Designing a nanobody against SGF29

The target is the C-terminal domain of Drosophila SAGA-associated factor 29kDa (SGF29): GNYVAKVGDNVAALAKGIDEEENWILAEVVQFLHRQNKYDVIDIDEEQKDRHVLSKRKVIPLPLMRANPETDGHALFPKDTVVMALYPQTTCFYKAIVHRLPQTATEDYEVLFEDSSYTNGYAEPLPVAQRYVIAYRPTKKG

The starting binder is this nanobody: EVQLVESGGGVVQPGGSLRLSCAASGFTLSKSWLYWYRQAAGIERELIASINTDLTTSYVDSVKGRFTISRDNSENTMYLQMNSLRAEDTGLYYCAAPEPSSRYSLPLLYWGQGTLVTVSS

The target site has a largely uncharged patch (Tyr87, Pro88, Gln89, Tyr94, Leu126, Pro127), an acidic stretch from Asp43 to Glu47, and a mixed-charge group including Arg100, Glu107 and Glu110. Numbering is sequential along each chain, not an antibody scheme. All structures and binding effects are computed, not measured. Each variant alters the template, the best design so far.

How would Trp33 to Ala, Pro98 to Ile and Tyr104 to Arg change engagement? Trp33 in CDR1 and Pro98 in CDR3 touch target Gln89, while Tyr104 in CDR3 hydrogen-bonds to target Gln48. Predicted engagement is about unchanged, so the template stays. Ile98 reaches more of the uncharged patch, and Arg104 pairs with target Asp43 and Asp45. Binder Arg103 loses its bridge to Asp43, so gains and losses may cancel.

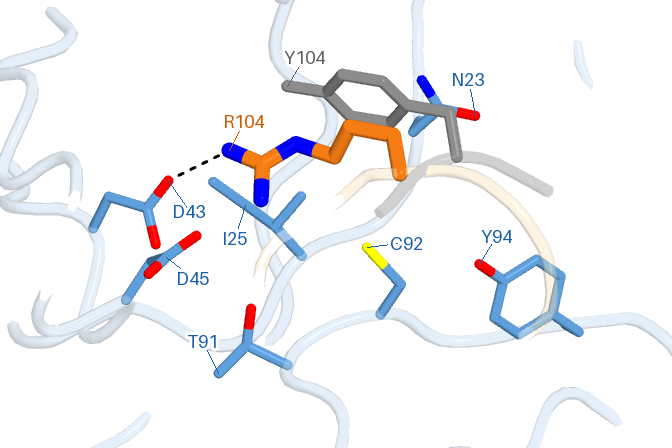
Binder Tyr104 (old, gray) to Arg (new, orange), with target Asp43, Asp45 and Cys92 in blue. Only one of the repeated predictions is pictured each time, with dashes for its possible hydrogen bonds; only those that persist from model to model count as bonds in the text.

Is the variant with Ser32 to Ala, Trp33 to Ala and Leu106 to Met stronger or weaker? The CDR1 pair sits by target Gln89, and Leu106 in CDR3 lies against target Tyr87, Tyr94, Phe113 and Asp115. It is predicted stronger and becomes the template. Met106 keeps those partners, while binder Asn52 and Thr53 now reach Gln89. Removing the bulky tryptophan may let them approach, though no substitution earns the credit alone.

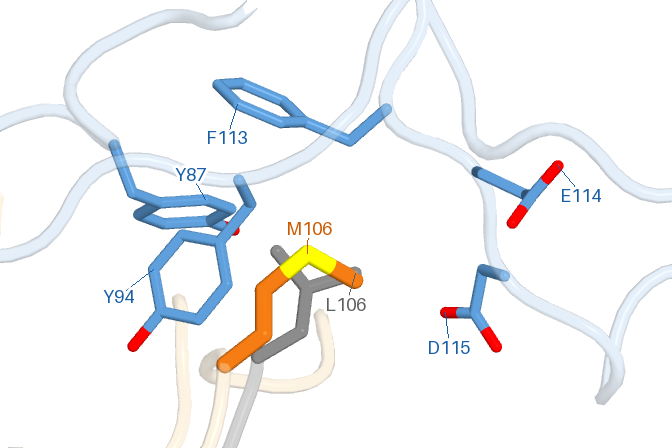
Binder Leu106 to Met, with target Tyr87, Tyr94 and Phe113.

Is it true that Arg103 to Asn, Ser105 to Val and Met106 to Leu, all in CDR3, would outperform the template? Arg103 bridges to target Asp43 and Asp45, Ser105 grazes target Tyr94, and Met106 rests on the target's aromatic rings. No, predicted binding is far worse, and the variant is dropped. It has no reliable placement, so lost charge pairing is only a possible cause.

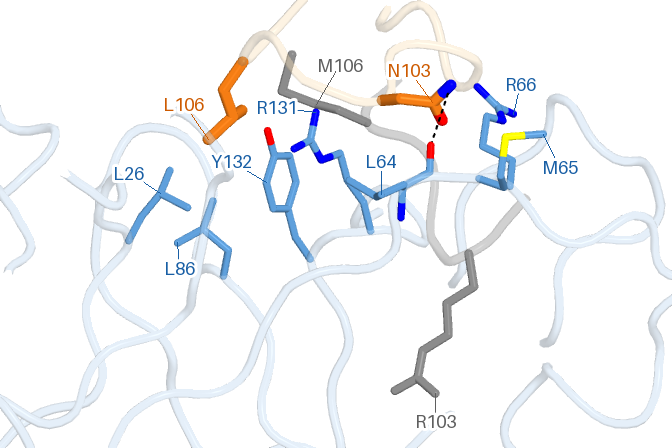
Binder Arg103 to Asn and Met106 to Leu, overlaid, with target Leu64, Met65 and Arg66.

How would you characterise binding after Asp54 to Gly, Arg103 to Gly and Leu109 to Met? Asp54 in CDR2 has no lasting partner, Arg103 holds the target aspartates, and Leu109 in CDR3 brushes target Tyr87. Predicted binding is about unchanged, and the template stays. The binder shifts: the Gly54 backbone bonds to target Glu46, and binder Tyr35 moves onto target Tyr87 and Pro88. This may offset the lost salt bridges.

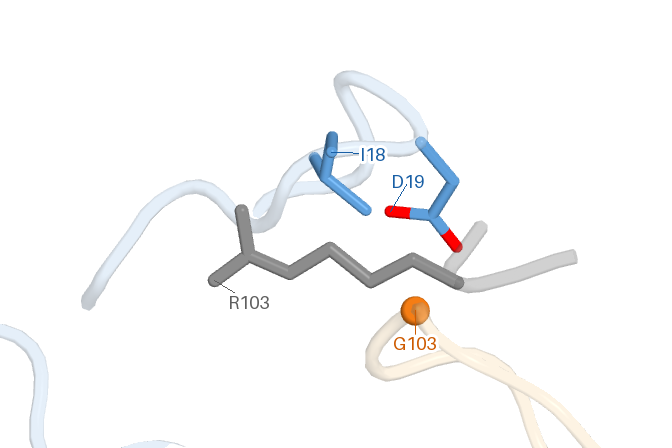
Binder Arg103 to Gly, overlaid, with target Ile18 and Asp19.

Is the variant with Asn52 to Asp, Arg103 to Gly and Met106 to Pro the better binder? Asn52 in CDR2 touches target Gln89, while the others meet the target's aspartates and aromatics. No, it is predicted far worse and is discarded. No dependable pose emerges, and since the previous variant tolerates Gly103, losing the arginine seems an insufficient explanation.

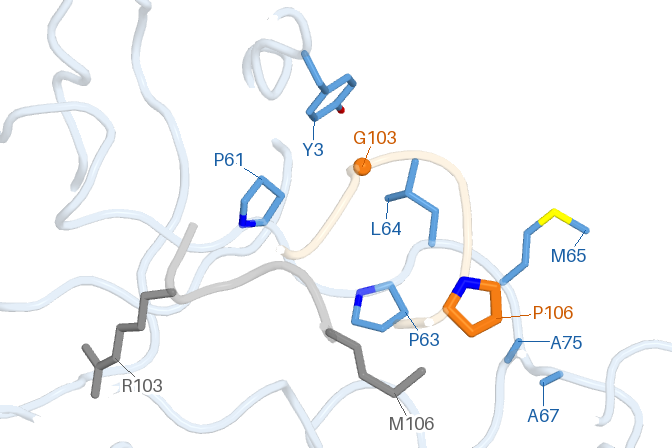
Binder Arg103 to Gly and Met106 to Pro, overlaid, with target Pro63, Leu64 and Met65.

How would Asn52 to Leu, Arg103 to Tyr and Ser105 to Phe change engagement? The old residues lie by target Gln89, the aspartates and Tyr94, respectively. Predicted engagement weakens greatly, and the template stays. The pose is uncertain, but bulky, less polar side chains may suit these surroundings poorly.

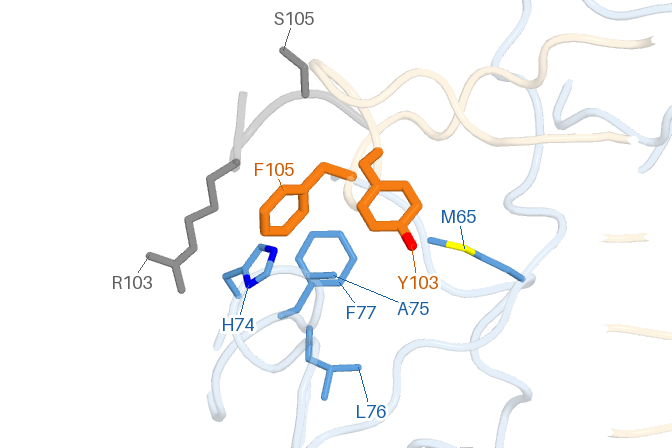
Binder Arg103 to Tyr and Ser105 to Phe, overlaid, with target Met65, His74 and Phe77.

Do Ser50 to Phe in CDR2, with Pro98 to Gly and Leu108 to Ser in CDR3, make a stronger or weaker binder? The old residues lightly touch target Pro127, Tyr87 and Asp115, respectively. The prediction is a far weaker binder, which is set aside. With no trustworthy pose, crowding by phenylalanine and loop loosening by glycine remain guesses.

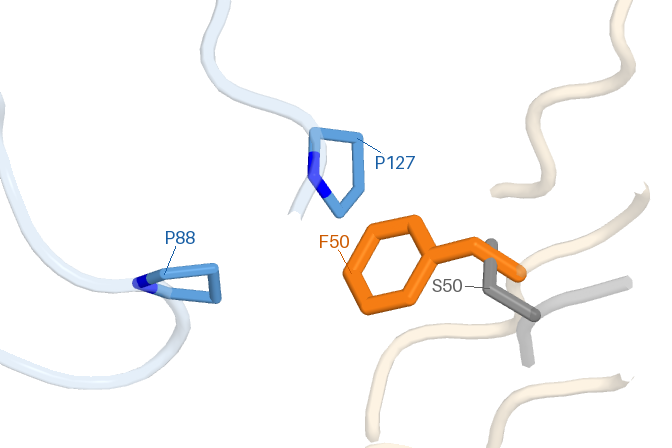
Binder Ser50 to Phe, with target Pro88 and Pro127.

Is it true that Ser58 to Tyr, Pro98 to Ile and Tyr104 to Arg would outperform the template? Ser58 in CDR2 has no stable contact, Pro98 grazes target Tyr87, and Tyr104 meets target Gly17, Asn23, Gln48 and Cys92. Yes, by a slight predicted margin, and this becomes the template. Tyr58 hydrogen-bonds to target Arg100 and Glu110 and lies against Pro127. Ile98 covers target Tyr87, Pro88, Gln89 and Leu126, while Arg104 finds no steady partner. Longer side chains at 58 and 98 plausibly fill unused space.

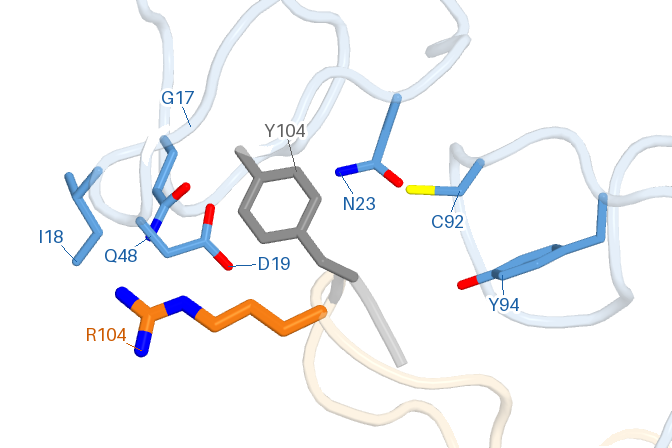
Binder Tyr104 to Arg, with target Gly17, Asn23, Gln48 and Cys92.

How would you characterise binding after Ile98 to Val, Glu99 to Thr and Arg103 to Thr in CDR3? Ile98 covers the uncharged patch, Glu99 skims target Gln89, and Arg103 now touches only target Cys92. Predicted binding is severely impaired, so the template stays. No convincing pose is available to explain why.

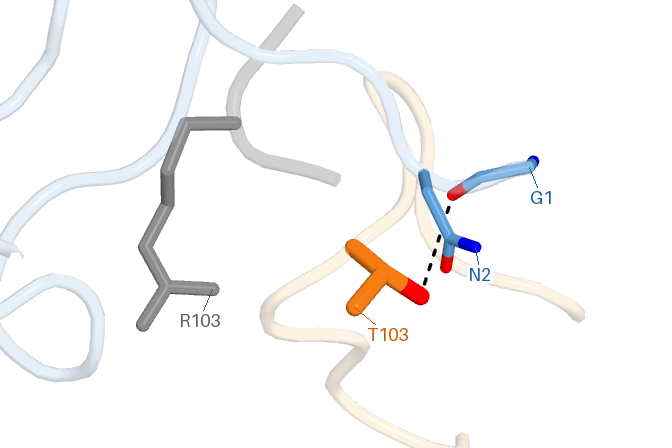
Binder Arg103 to Thr, overlaid, with target Gly1 and Asn2.

Is the variant with Lys31 to Asp, Pro100 to Lys and Leu109 to Ile the better binder? Lys31 in CDR1 bonds through its backbone to target Gln89, Pro100 in CDR3 grazes that residue, and Leu109 lacks a steady contact. Yes, it is predicted slightly better and becomes the template. Asp31 keeps the backbone bond, Ile109 makes only light contacts, and Lys100 forms a salt bridge with target Glu46. That charge pairing may contribute.

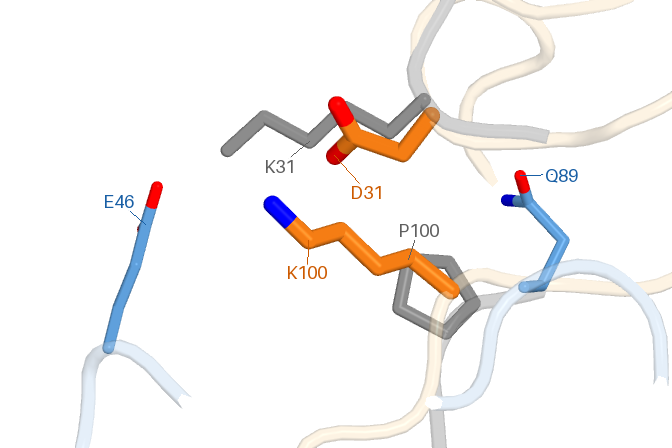
Binder Lys31 to Asp and Pro100 to Lys, with target Glu46 and Gln89.

How would Leu34 to Met, Ser101 to Ala and Ser105 to Thr change engagement? Leu34 in CDR1 has no regular target partner, Ser101 in CDR3 bonds backbone to backbone with target Gln89, and Ser105 brushes target Thr90 and Tyr94. Predicted engagement is about the same, and the template stays. These contacts persist, probably because they depend little on the side chains.

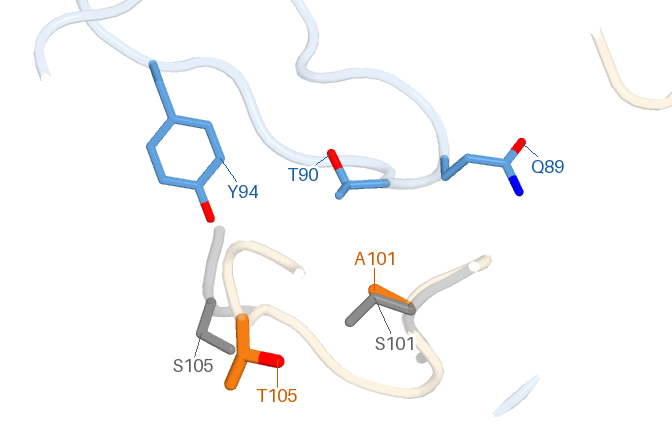
Binder Ser101 to Ala and Ser105 to Thr, with target Gln89, Thr90 and Tyr94.

Do Lys100 to Ser, Arg104 to Leu and Ile109 to Tyr make a stronger or weaker binder? Lys100 pairs with target Glu46, Arg104 now pairs with target Asp43, and Ile109 skims target Tyr87, Tyr118 and Leu126. The variant is predicted far weaker and is dropped. Its placement is unreliable, but removing positive charges facing the acidic stretch may hurt, as may the tyrosine's bulk.

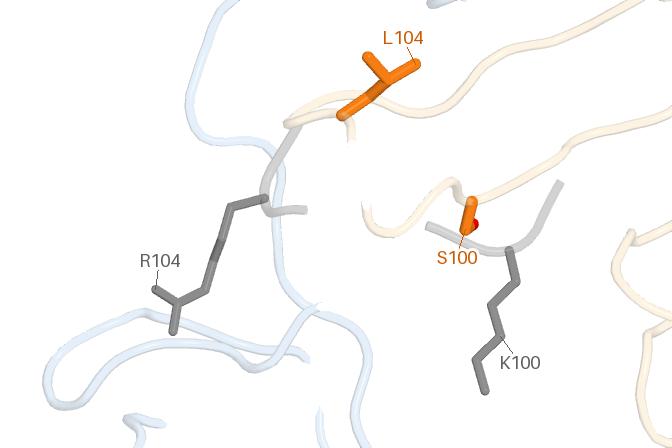
Binder Arg104 to Leu and Lys100 to Ser, overlaid, with no target residues drawn.

Is it true that Tyr58 to Ser, Lys100 to Pro and Met106 to Pro would outperform the template? Tyr58 bonds to target Arg100 and Glu110, Lys100 pairs with target Glu46, and Met106 lies against target Tyr87 and Tyr94. No, they roughly tie in the prediction, and the template stays. All those contacts vanish, but binder Arg103 regains target Ile25 and Asp43, which may compensate.

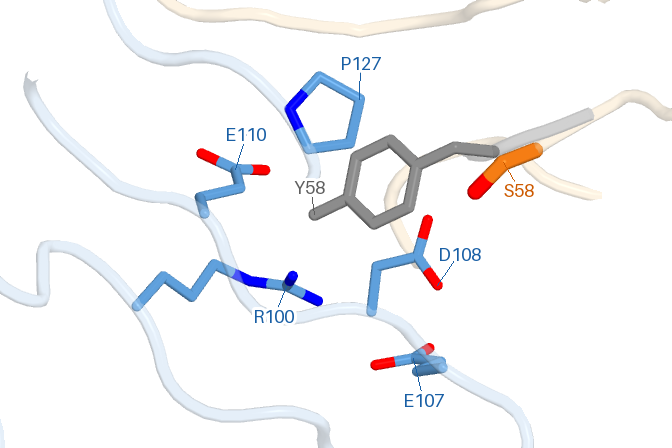
Binder Tyr58 to Ser, with target Arg100, Glu110 and Pro127.

How would you characterise binding after Glu99 to Tyr, Lys100 to Glu and Ser105 to Gln? Lys100 bridges to target Glu46, while the others touch the target only lightly. Predicted binding is impaired, and the template stays. Glu100 rests on target Gln89, and binder Ser101 loses its backbone bond there. Reversing a charge beside the acidic stretch may be costly, even though binder Arg103 gains bridges to target Asp45 and Glu47.

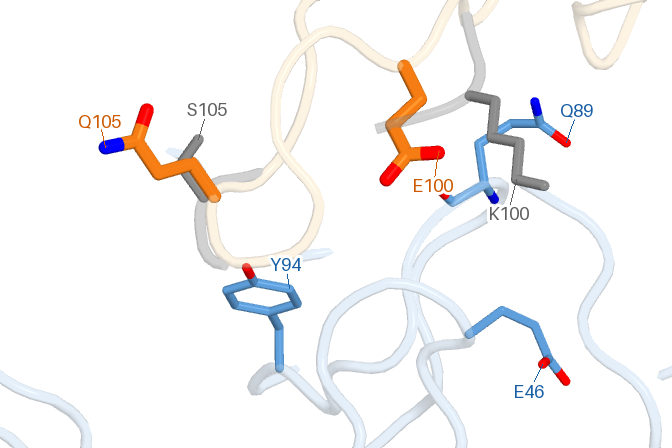
Binder Ser105 to Gln and Lys100 to Glu, with target Glu46, Gln89 and Tyr94.

Is the variant with Tyr58 to Ser, Lys100 to Leu and Arg104 to Tyr the better binder? The old residues engage target Arg100, Glu46 and Asp43, respectively. No, it is predicted far worse and is discarded. Without a credible pose the cause is uncertain, but the joint loss of positive charges is again a suspect.

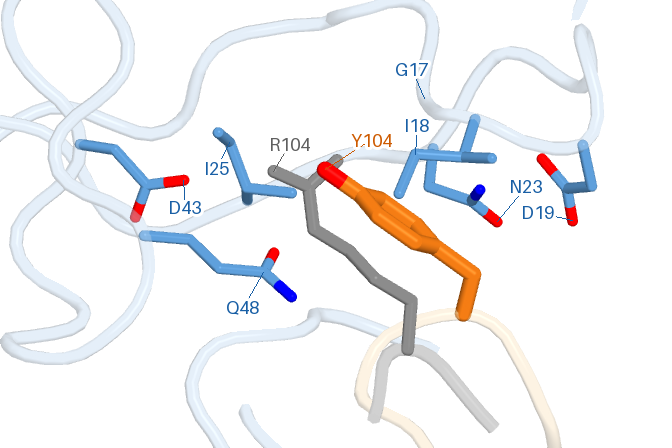
Binder Arg104 to Tyr, with target Ile25, Asp43 and Gln48.

The best design overall carries Asp31, Ala32, Ala33, Tyr58, Ile98, Lys100, Arg104, Met106 and Ile109. It is predicted to bind far better than the start, with moderate confidence in its modelled interface.

Its sequence is: EVQLVESGGGVVQPGGSLRLSCAASGFTLSDAALYWYRQAAGIERELIASINTDLTTYYVDSVKGRFTISRDNSENTMYLQMNSLRAEDTGLYYCAAIEKSSRRSMPLIYWGQGTLVTVSS

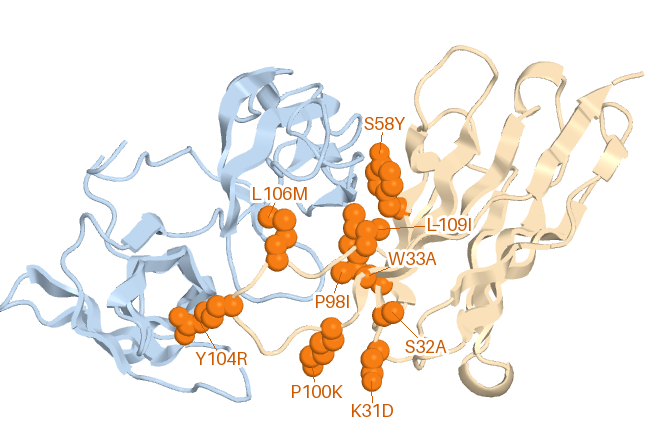
The final complex, with the target pale blue, the binder pale orange and substituted side chains as orange spheres.

The predictions favor a binder that covers the target's uncharged patch with hydrophobic or aromatic side chains, here Tyr35, Leu47, Ile98, Met106 and Pro107, and offers backbone bonds from positions 31 and 101 to target Gln89. A small residue suffices at binder position 33. Tyrosine at 58 adds hydrogen bonds and packing, although one variant loses both it and Met106 and still ties.

They also favor positive CDR3 side chains facing the acidic stretch, here Lys100 and Arg104. Avoid removing both together, and be wary of an acid at 100. Replacing binder Arg103 usually accompanies a large predicted loss, with one exception in a shifted pose. Because the substitutions come in groups, these preferences apply more securely to combinations than to single residues.